Designing a minibinder against 16S rRNA (cytosine(1402)-N(4))-methyltransferase

The target is a 16S rRNA (cytosine(1402)-N(4))-methyltransferase, possibly just one domain of it, with this sequence: MTTEAVWRESDSELFLRFGRAFTPGWAELRESFLHVIPAAAEERFCCVDIGAGSGWLSEAILHRLPGSQVVALDGSEAMLEHAASRLSAFSTRFTTVKFDLENFSWIEHLPARPRCFVSCLVIHHLPDERKRRLFAALYDALETGGGLLMADLVRPLGETARELYARAWEQSVLQQSRDLFGDARAYEAFVERRWNYYRYPDPMDQPSTQPELLCWFAESGFKDVEVLWAYAGHVLIAGFKKT

The starting design is a 77-residue minibinder with three helices: MSRRDRDERDERRLEEVEKEFRDFFGDDDDDDDDDDDALREAAEEFLDYYKSRGFNPEDMTFKSFFYYLFYFSPRSR

This is the structural model for those sequences.
Amino acid sequence: MTTEAVWRESDSELFLRFGRAFTPGWAELRESFLHVIPAAAEERFCCVDIGAGSGWLSEAILHRLPGSQVVALDGSEAMLEHAASRLSAFSTRFTTVKFDLENFSWIEHLPARPRCFVSCLVIHHLPDERKRRLFAALYDALETGGGLLMADLVRPLGETARELYARAWEQSVLQQSRDLFGDARAYEAFVERRWNYYRYPDPMDQPSTQPELLCWFAESGFKDVEVLWAYAGHVLIAGFKKT
Amino acid sequence: MSRRDRDERDERRLEEVEKEFRDFFGDDDDDDDDDDDALREAAEEFLDYYKSRGFNPEDMTFKSFFYYLFYFSPRSR
Repeated sequence: MTTEAVWRESDSELFLRFGRAFTPGWAELRESFLHVIPAAAEERFCCVDIGAGSGWLSEAILHRLPGSQVVALDGSEAMLEHAASRLSAFSTRFTTVKFDLENFSWIEHLPARPRCFVSCLVIHHLPDERKRRLFAALYDALETGGGLLMADLVRPLGETARELYARAWEQSVLQQSRDLFGDARAYEAFVERRWNYYRYPDPMDQPSTQPELLCWFAESGFKDVEVLWAYAGHVLIAGFKKT
Repeated sequence: MSRRDRDERDERRLEEVEKEFRDFFGDDDDDDDDDDDALREAAEEFLDYYKSRGFNPEDMTFKSFFYYLFYFSPRSR
């Protein structure tokens, strides 16, 4: 009832288009995720999308990797219902599960040991100690040969980096606004709504530095830990479970 | 600062974030002013959540409310 009143069908389309526009380098990031997933084209495997939102990353995986099974996790039942409706053509390979990011009990209830965890712009909402515990828990849950692919913003190491990240993010949003809407409307919203963490930090946004994230992946047991894409203060980090 | 003064300040910030959300999603219907009880309830829940994390409500942003609603809301338990 309350959730229905807040979430409407027209809001869904707006959410999708603005989400794309606000994510710097969105098209390249999407392709980078798909390239890195450790599965053969026809291989059957399970992937978990942590904080799936509208399901755009789940959708990309289901389309590109026809053997994939995707479990989409989100804290909002309304968002999961929306994603399930949008992705109904994939209903035999797509499952939604409501979760609490800050309570890791959902990991124990996954239907199978996943080959892959993916996450985009969600984990930076956790404090550092919880990030470290999450990475360790995800490592333990993965099958051998599996991986964690995490895209997130990073805390800048200094003021020069902060300013460069802020500007690069704004420029990406401007270009993507033109591509998606034919005008600057998403860019104007991005600026007016103070979305840019590098200009308007919010304590609920708790990004860690890139060195910290790399260290915590390795500390959790992940091997071949790499930054595979970086743009505007956003990085895609991957780590793999070898044994 | 008294409890009453803090409550009034928090209420003002809440109303600002609520209005930003309504304006962003372009509620062109008629009266998107005062009568959206569902949005207000969600905003009040967010304020409680935000404070429970130890954050100062004056720091609340549209982005944080957005993420709460679409990624972290416990509303459909």

Every structure and binding outcome here comes from computation, and none has been measured.

The binder's first helix lays F24 and F25 against a target surface that includes L14, F18 and F22. Its second helix and the following loop meet the target's E102 and the loop from D202 to M204. Its third helix, rich in aromatic residues, reaches the target's W7, F15, H125 and W195. Each mutant is made from, and compared with, the reference, meaning the best design so far. Replacements are always in the binder.

What verdict would you give F to W at position 55? The original F55, in the loop after the second helix, rests on the target's P203 and M204.

Result: Favourable; predicted binding goes up, and this mutant becomes the reference. W55 touches the same residues, and its broader ring probably covers their nonpolar side chains more fully. Elsewhere, the binder's K63 gains a hydrogen bond to the target's H124.

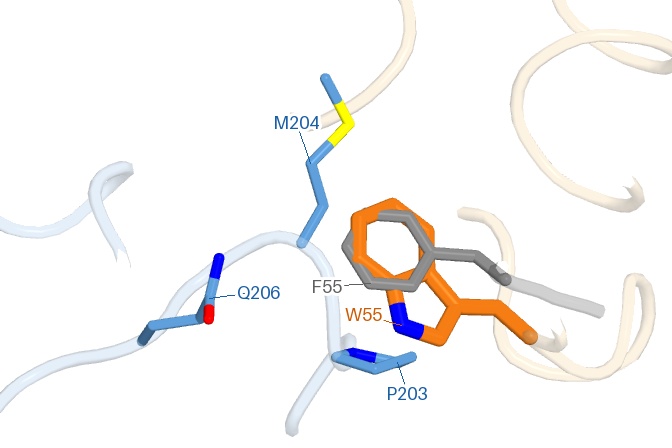
F to W at position 55 beside the target's P203, M204 and Q206, with the old side chain gray, the new one orange and target residues blue. Only one of the repeated predictions is pictured each time, with dashes for its possible hydrogen bonds; the text counts only contacts that most of the models share.

What does D to L at position 35 do to binding? D35, in the second helix, only grazes the target's R8.

Result: It is predicted to impair binding, and the reference stands. L35 lies against the target's E9, while the binder's E20 loses a hydrogen bond with the target's R193. Trading an acid near arginine for a nonpolar group beside glutamate may be a poor exchange in this setting.

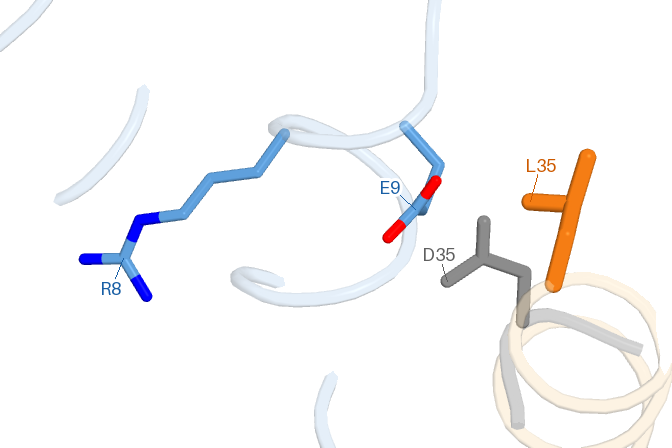
D to L at position 35, with the target's R8 and E9.

Is F to M at position 70 expected to be affinity-enhancing or affinity-reducing? F70, in the third helix, sits against the target's W7 and M79.

Result: Expected to be reducing, so it is not kept. M70 holds on to the target's M79 but loses W7. A flexible chain probably fills this space less well than a flat ring.

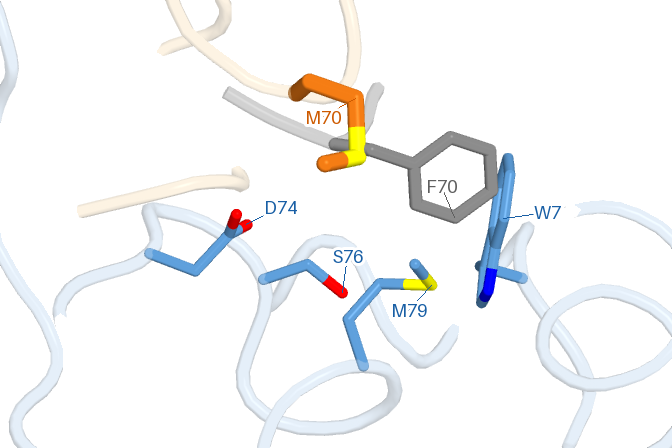
F to M at position 70, with the target's W7, D74, S76 and M79.

Should I expect a boost from L to I at position 39, Y to L at position 71 and R to M at position 75 together? L39 touches the target's V6, Y71 lies against its G51 and D74, and R75 brushes its K98.

Result: No, expect a decline; the reference is unchanged. The binder settles differently, with I39 only skimming the target's T3 and M75 making no lasting contact. L71 moves to the target's L101, V122 and H125, with a backbone hydrogen bond to L101. Leucine may be unable to lie flat against glycine as tyrosine does, but no replacement is isolated here.

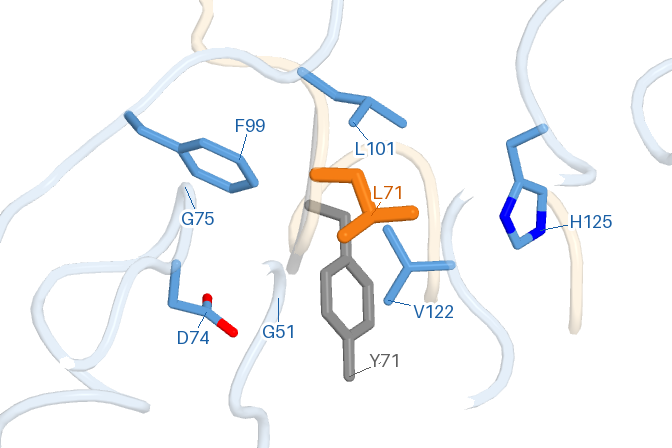
Y to L at position 71, with the target's G51, D74, G75, F99, L101, V122 and H125.

How would you judge F to Y at position 21, D to L at position 35 and S to G at position 73? In the reference, F21 of the first helix has no persistent partner, D35 grazes the target's R8, and S73, just past the third helix, lightly touches its G75 and K98.

Result: Favourable; modelled binding goes up, and this is the new reference, carrying all three replacements along with W55. Y21 rests on the target's V6 and hydrogen-bonds to its backbone, using a hydroxyl that phenylalanine lacks. L35 now lies against the target's V6 and R8, and G73 stays at the fringe. Since L35 alone was unfavourable, it may depend on its companions or simply be outweighed by them. The credit belongs to the set.

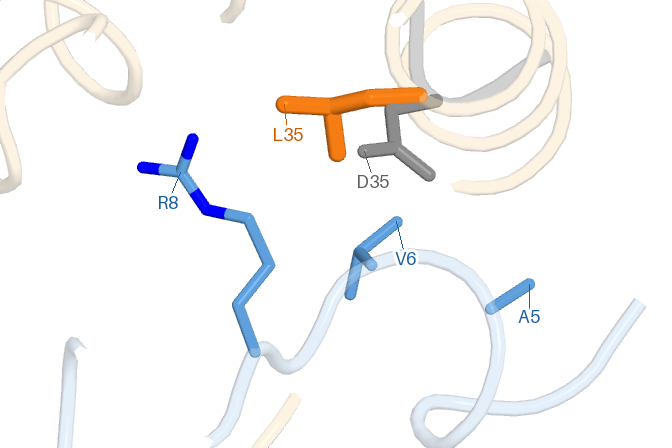
D to L at position 35, with the target's A5, V6 and R8.

What effect does S to G at position 64 have? S64, in the third helix, hydrogen-bonds to the target's D202 and touches M204.

Result: It greatly impairs predicted binding and is dropped. G64 makes only faint contact with either residue. The likely cost is the hydroxyl that paired with the target's aspartate, and glycine also tends to loosen a helix.

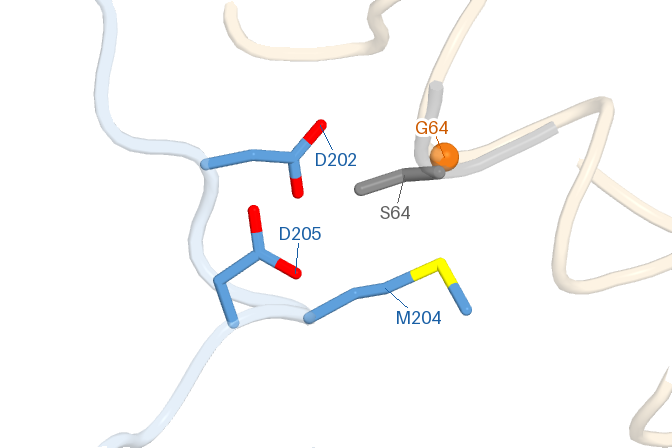
S to G at position 64, with the target's D202, M204 and D205.

Would R to Q at position 40, E to Q at position 58 and F to M at position 70 be expected to enhance or reduce affinity? R40 and E58 have no regular contact with the target, while F70 now nestles among its W7, F15 and M79.

Result: Expected to be strongly reducing, so the reference stays. Neither glutamine engages the target, and M70 retains only the target's F15. The lost ring is the natural suspect, though this mutant cannot separate it from the other changes.

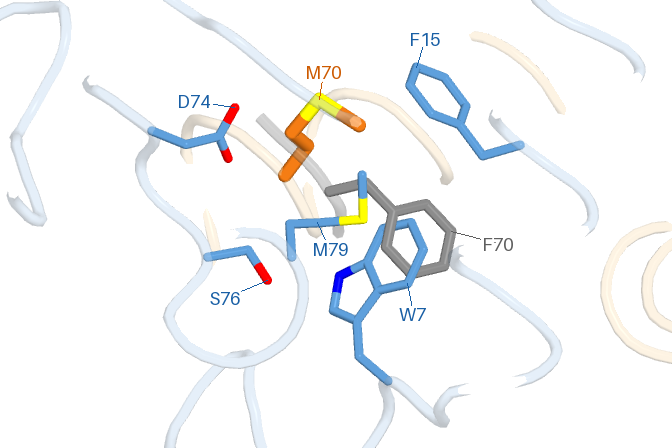
F to M at position 70, as part of the triple mutant, with the target's W7, F15, D74, S76 and M79.

Is F to M at position 70 by itself likely to boost binding of this reference? The ring again starts among the target's W7, F15 and M79.

Result: No, expect a steep decline, and F70 is retained. This replacement is therefore enough for a large predicted loss without the glutamines. Yet M70 touches the same residues and adds a backbone hydrogen bond to the target's G75, so its contacts do not explain the drop. The shape and rigidity of the ring may be what counts.

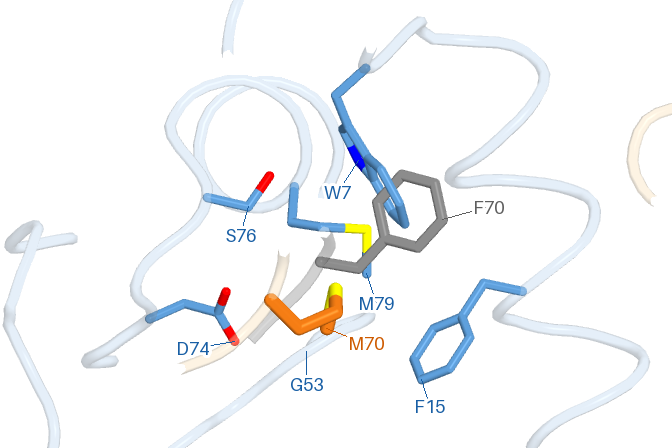
F to M alone at position 70, with the target's W7, F15, G53, D74, S76 and M79.

What is your verdict on F to D at position 24, G to W at position 26 and K to F at position 63? F24 leans on the target's F18, F22 and R193, and G26 has no stable contact. K63 lies along the target's W195 and forms a salt bridge with D205.

Result: Very unfavourable; computed binding falls sharply, and the mutant is set aside. No reliable bound arrangement emerges, so new contacts cannot be described. Putting a charge against aromatic rings, removing a salt bridge and crowding a loop could each contribute.

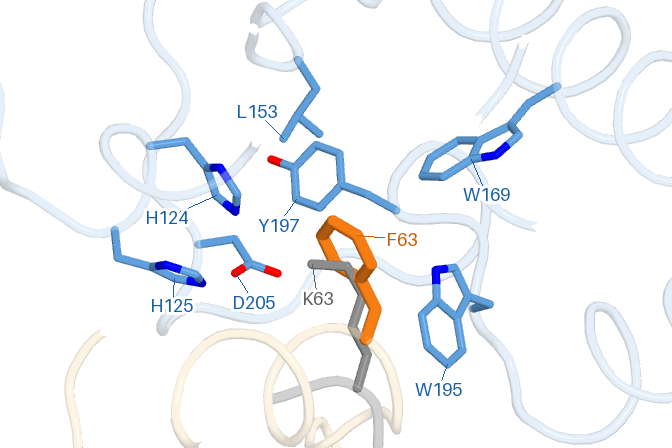
K to F at position 63, with the target's H124, H125, L153, W169, W195, Y197 and D205.

What happens to binding with F to L at position 25, E to L at position 41 and D to N at position 59? F25 contacts the target's D11 and F15, E41 its M1, and D59 its P203.

Result: Binding is predicted to be impaired, and none is carried forward. Both leucines keep the old partners, while N59 only skims the target's P201 to P203, and the binder's F72 loses the target's L101. Less nonpolar surface at position 25 might matter, but the cause is unresolved.

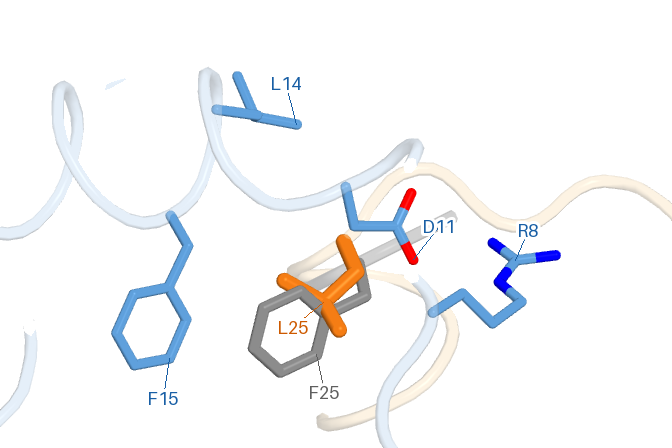
F to L at position 25, with the target's R8, D11, L14 and F15.

Is R to K at position 53 expected to raise or lower affinity? R53, in the second helix, forms a salt bridge with the target's E102.

Result: Expected to do neither, so R53 stays. K53 makes the same salt bridge, suggesting that either positive side chain can serve this glutamate.

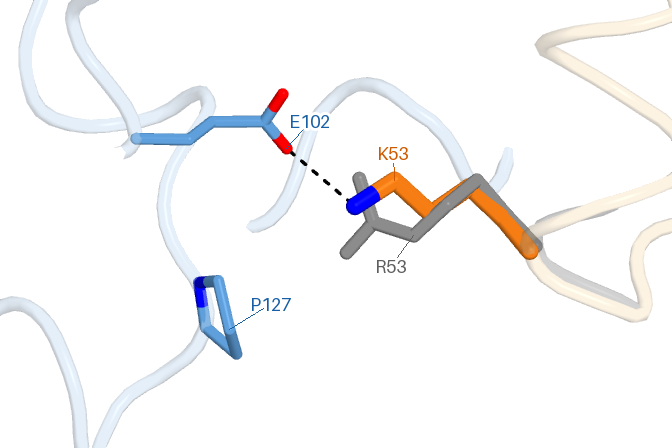
R to K at position 53, with the target's E102 and P127.

Should I expect Y to S at position 67 to boost binding? Y67, in the third helix, presses against the target's H125.

Result: No, expect a decline, and the reference holds. S67 hardly reaches the target's H125 and M204, and the binder's Y71 loses the target's G51 and V122. The large ring probably both covers the histidine and steadies its neighbour on the helix.

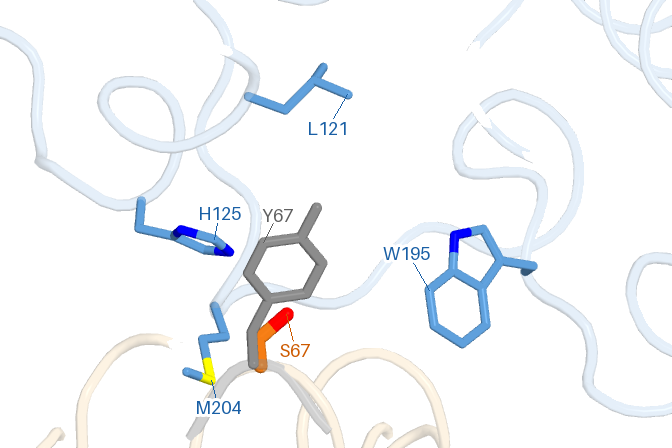
Y to S at position 67, with the target's L121, H125, W195 and M204.

How would you rate E to N at position 45? E45, in the second helix, makes only glancing contact with the target's M1.

Result: Very unfavourable; predicted binding drops a long way, and E45 is kept. N45 has no consistent partner, and the binder's Y71 loses contact with the target's G53 and its backbone hydrogen bond to G75. The faint contact with M1 cannot readily explain this. Asparagine suits helices less well than glutamate, so the effect may come through the binder's own fold.

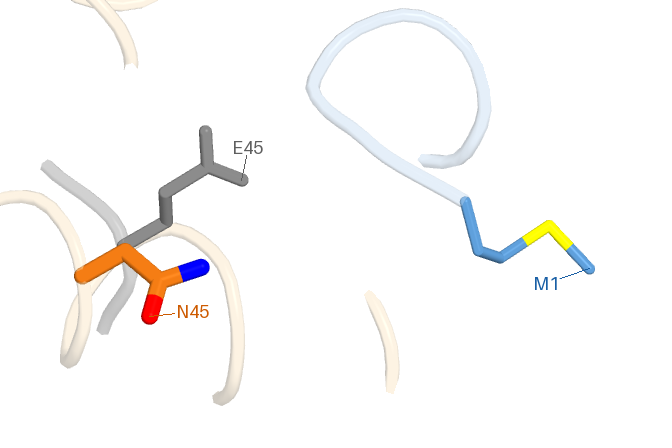
E to N at position 45, with the target's M1.

What does D to K at position 59 do? D59, in the loop before the third helix, rests against the target's P203.

Result: It leaves predicted binding about the same, and the reference is not replaced. K59 touches the same proline. Tolerance of a charge reversal suggests that this contact depends little on charge.

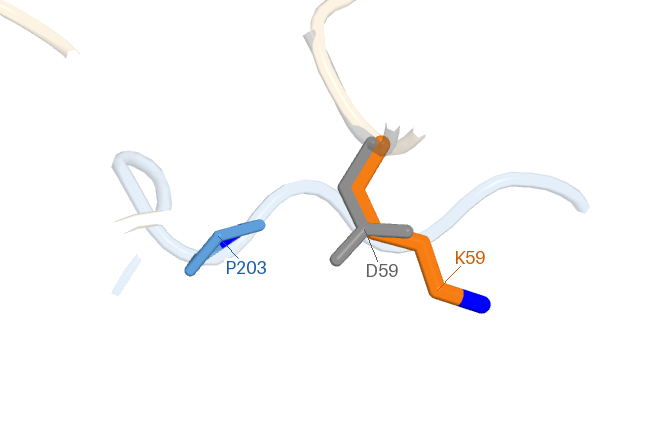
D to K at position 59, with the target's P203.

Is S to M at position 64 likely to enhance or reduce affinity? The serine hydrogen-bonds to the target's D202 and sits against M204.

Result: Expected to be strongly reducing, so S64 remains. M64 touches both residues without the hydrogen bond, the binder is repositioned, and its Y49 loses the target's E102 and M204. With glycine also unfavourable, the site appears to need a small side chain that can donate a hydrogen bond.

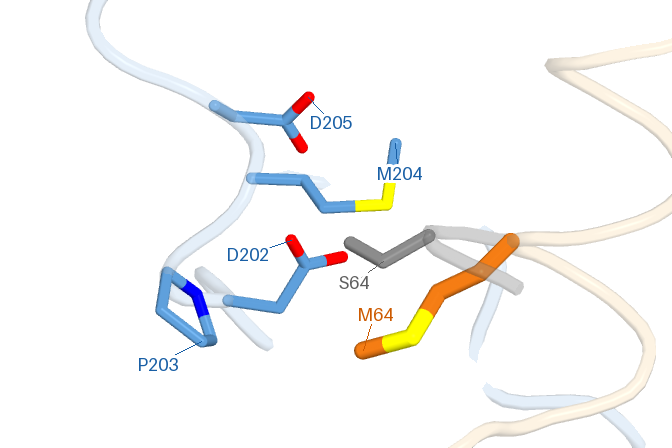
S to M at position 64, with the target's D202, P203, M204 and D205.

Should I expect a boost from S to G at position 64, Y to D at position 67 and G to A at position 73? S64 bonds to the target's D202 and touches M204, Y67 covers its H125, and G73 brushes its G75 and S76.

Result: No, expect a large decline, leaving the reference in place. G64 again lacks the hydrogen bond, and A73 just grazes the target's T3. D67 hydrogen-bonds to the target's H125 but brings a negative charge close to D205. G64 alone already caused a large predicted loss, so the share of the other replacements is unknown.

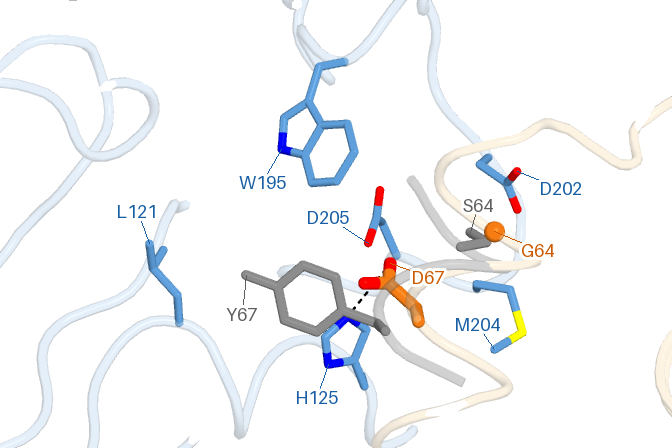
Y to D at position 67 and S to G at position 64, with the target's L121, H125, W195, D202, M204 and D205.

The best design overall combines F to Y at position 21, D to L at position 35, F to W at position 55 and S to G at position 73. It is predicted to bind far better than the start, with a confidently modelled interface.

Its sequence is: MSRRDRDERDERRLEEVEKEYRDFFGDDDDDDDDLDDALREAAEEFLDYYKSRGWNPEDMTFKSFFYYLFYFGPRSR

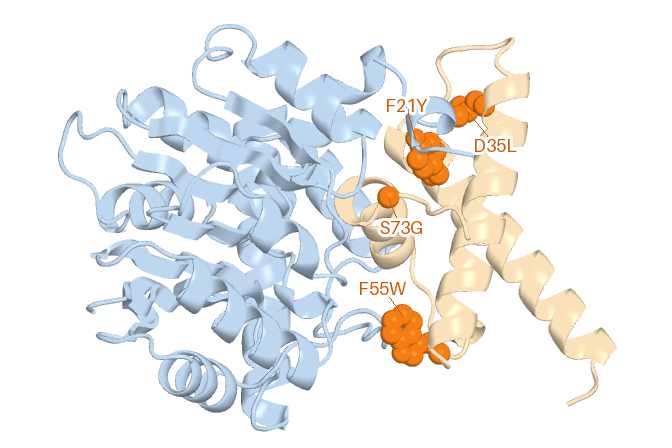
The whole final complex, with the target pale blue, the binder pale orange and the side chains that differ from the start shown as orange spheres.

For this target, the predictions favour an aromatic third helix on the binder: F70 among the target's W7, F15 and M79, Y67 on its H125 and, less directly tested, Y71 against its G51 and G53. At the target's D202 to M204 loop, they favour a small hydrogen-bond donor at binder position 64 and the broad ring of tryptophan at 55. Binder position 53 takes either arginine or lysine opposite the target's E102, and position 59 tolerates either charge.

The binder's Y21 and L35, both on the target's V6, are supported only as a set with G73. Its F24, F25 and K63 look worth keeping, though each was replaced only in combination. The predictions argue against methionine at binder position 70, glycine or methionine at 64, a small polar residue at 67 and asparagine at 45, a position that matters despite hardly meeting the target.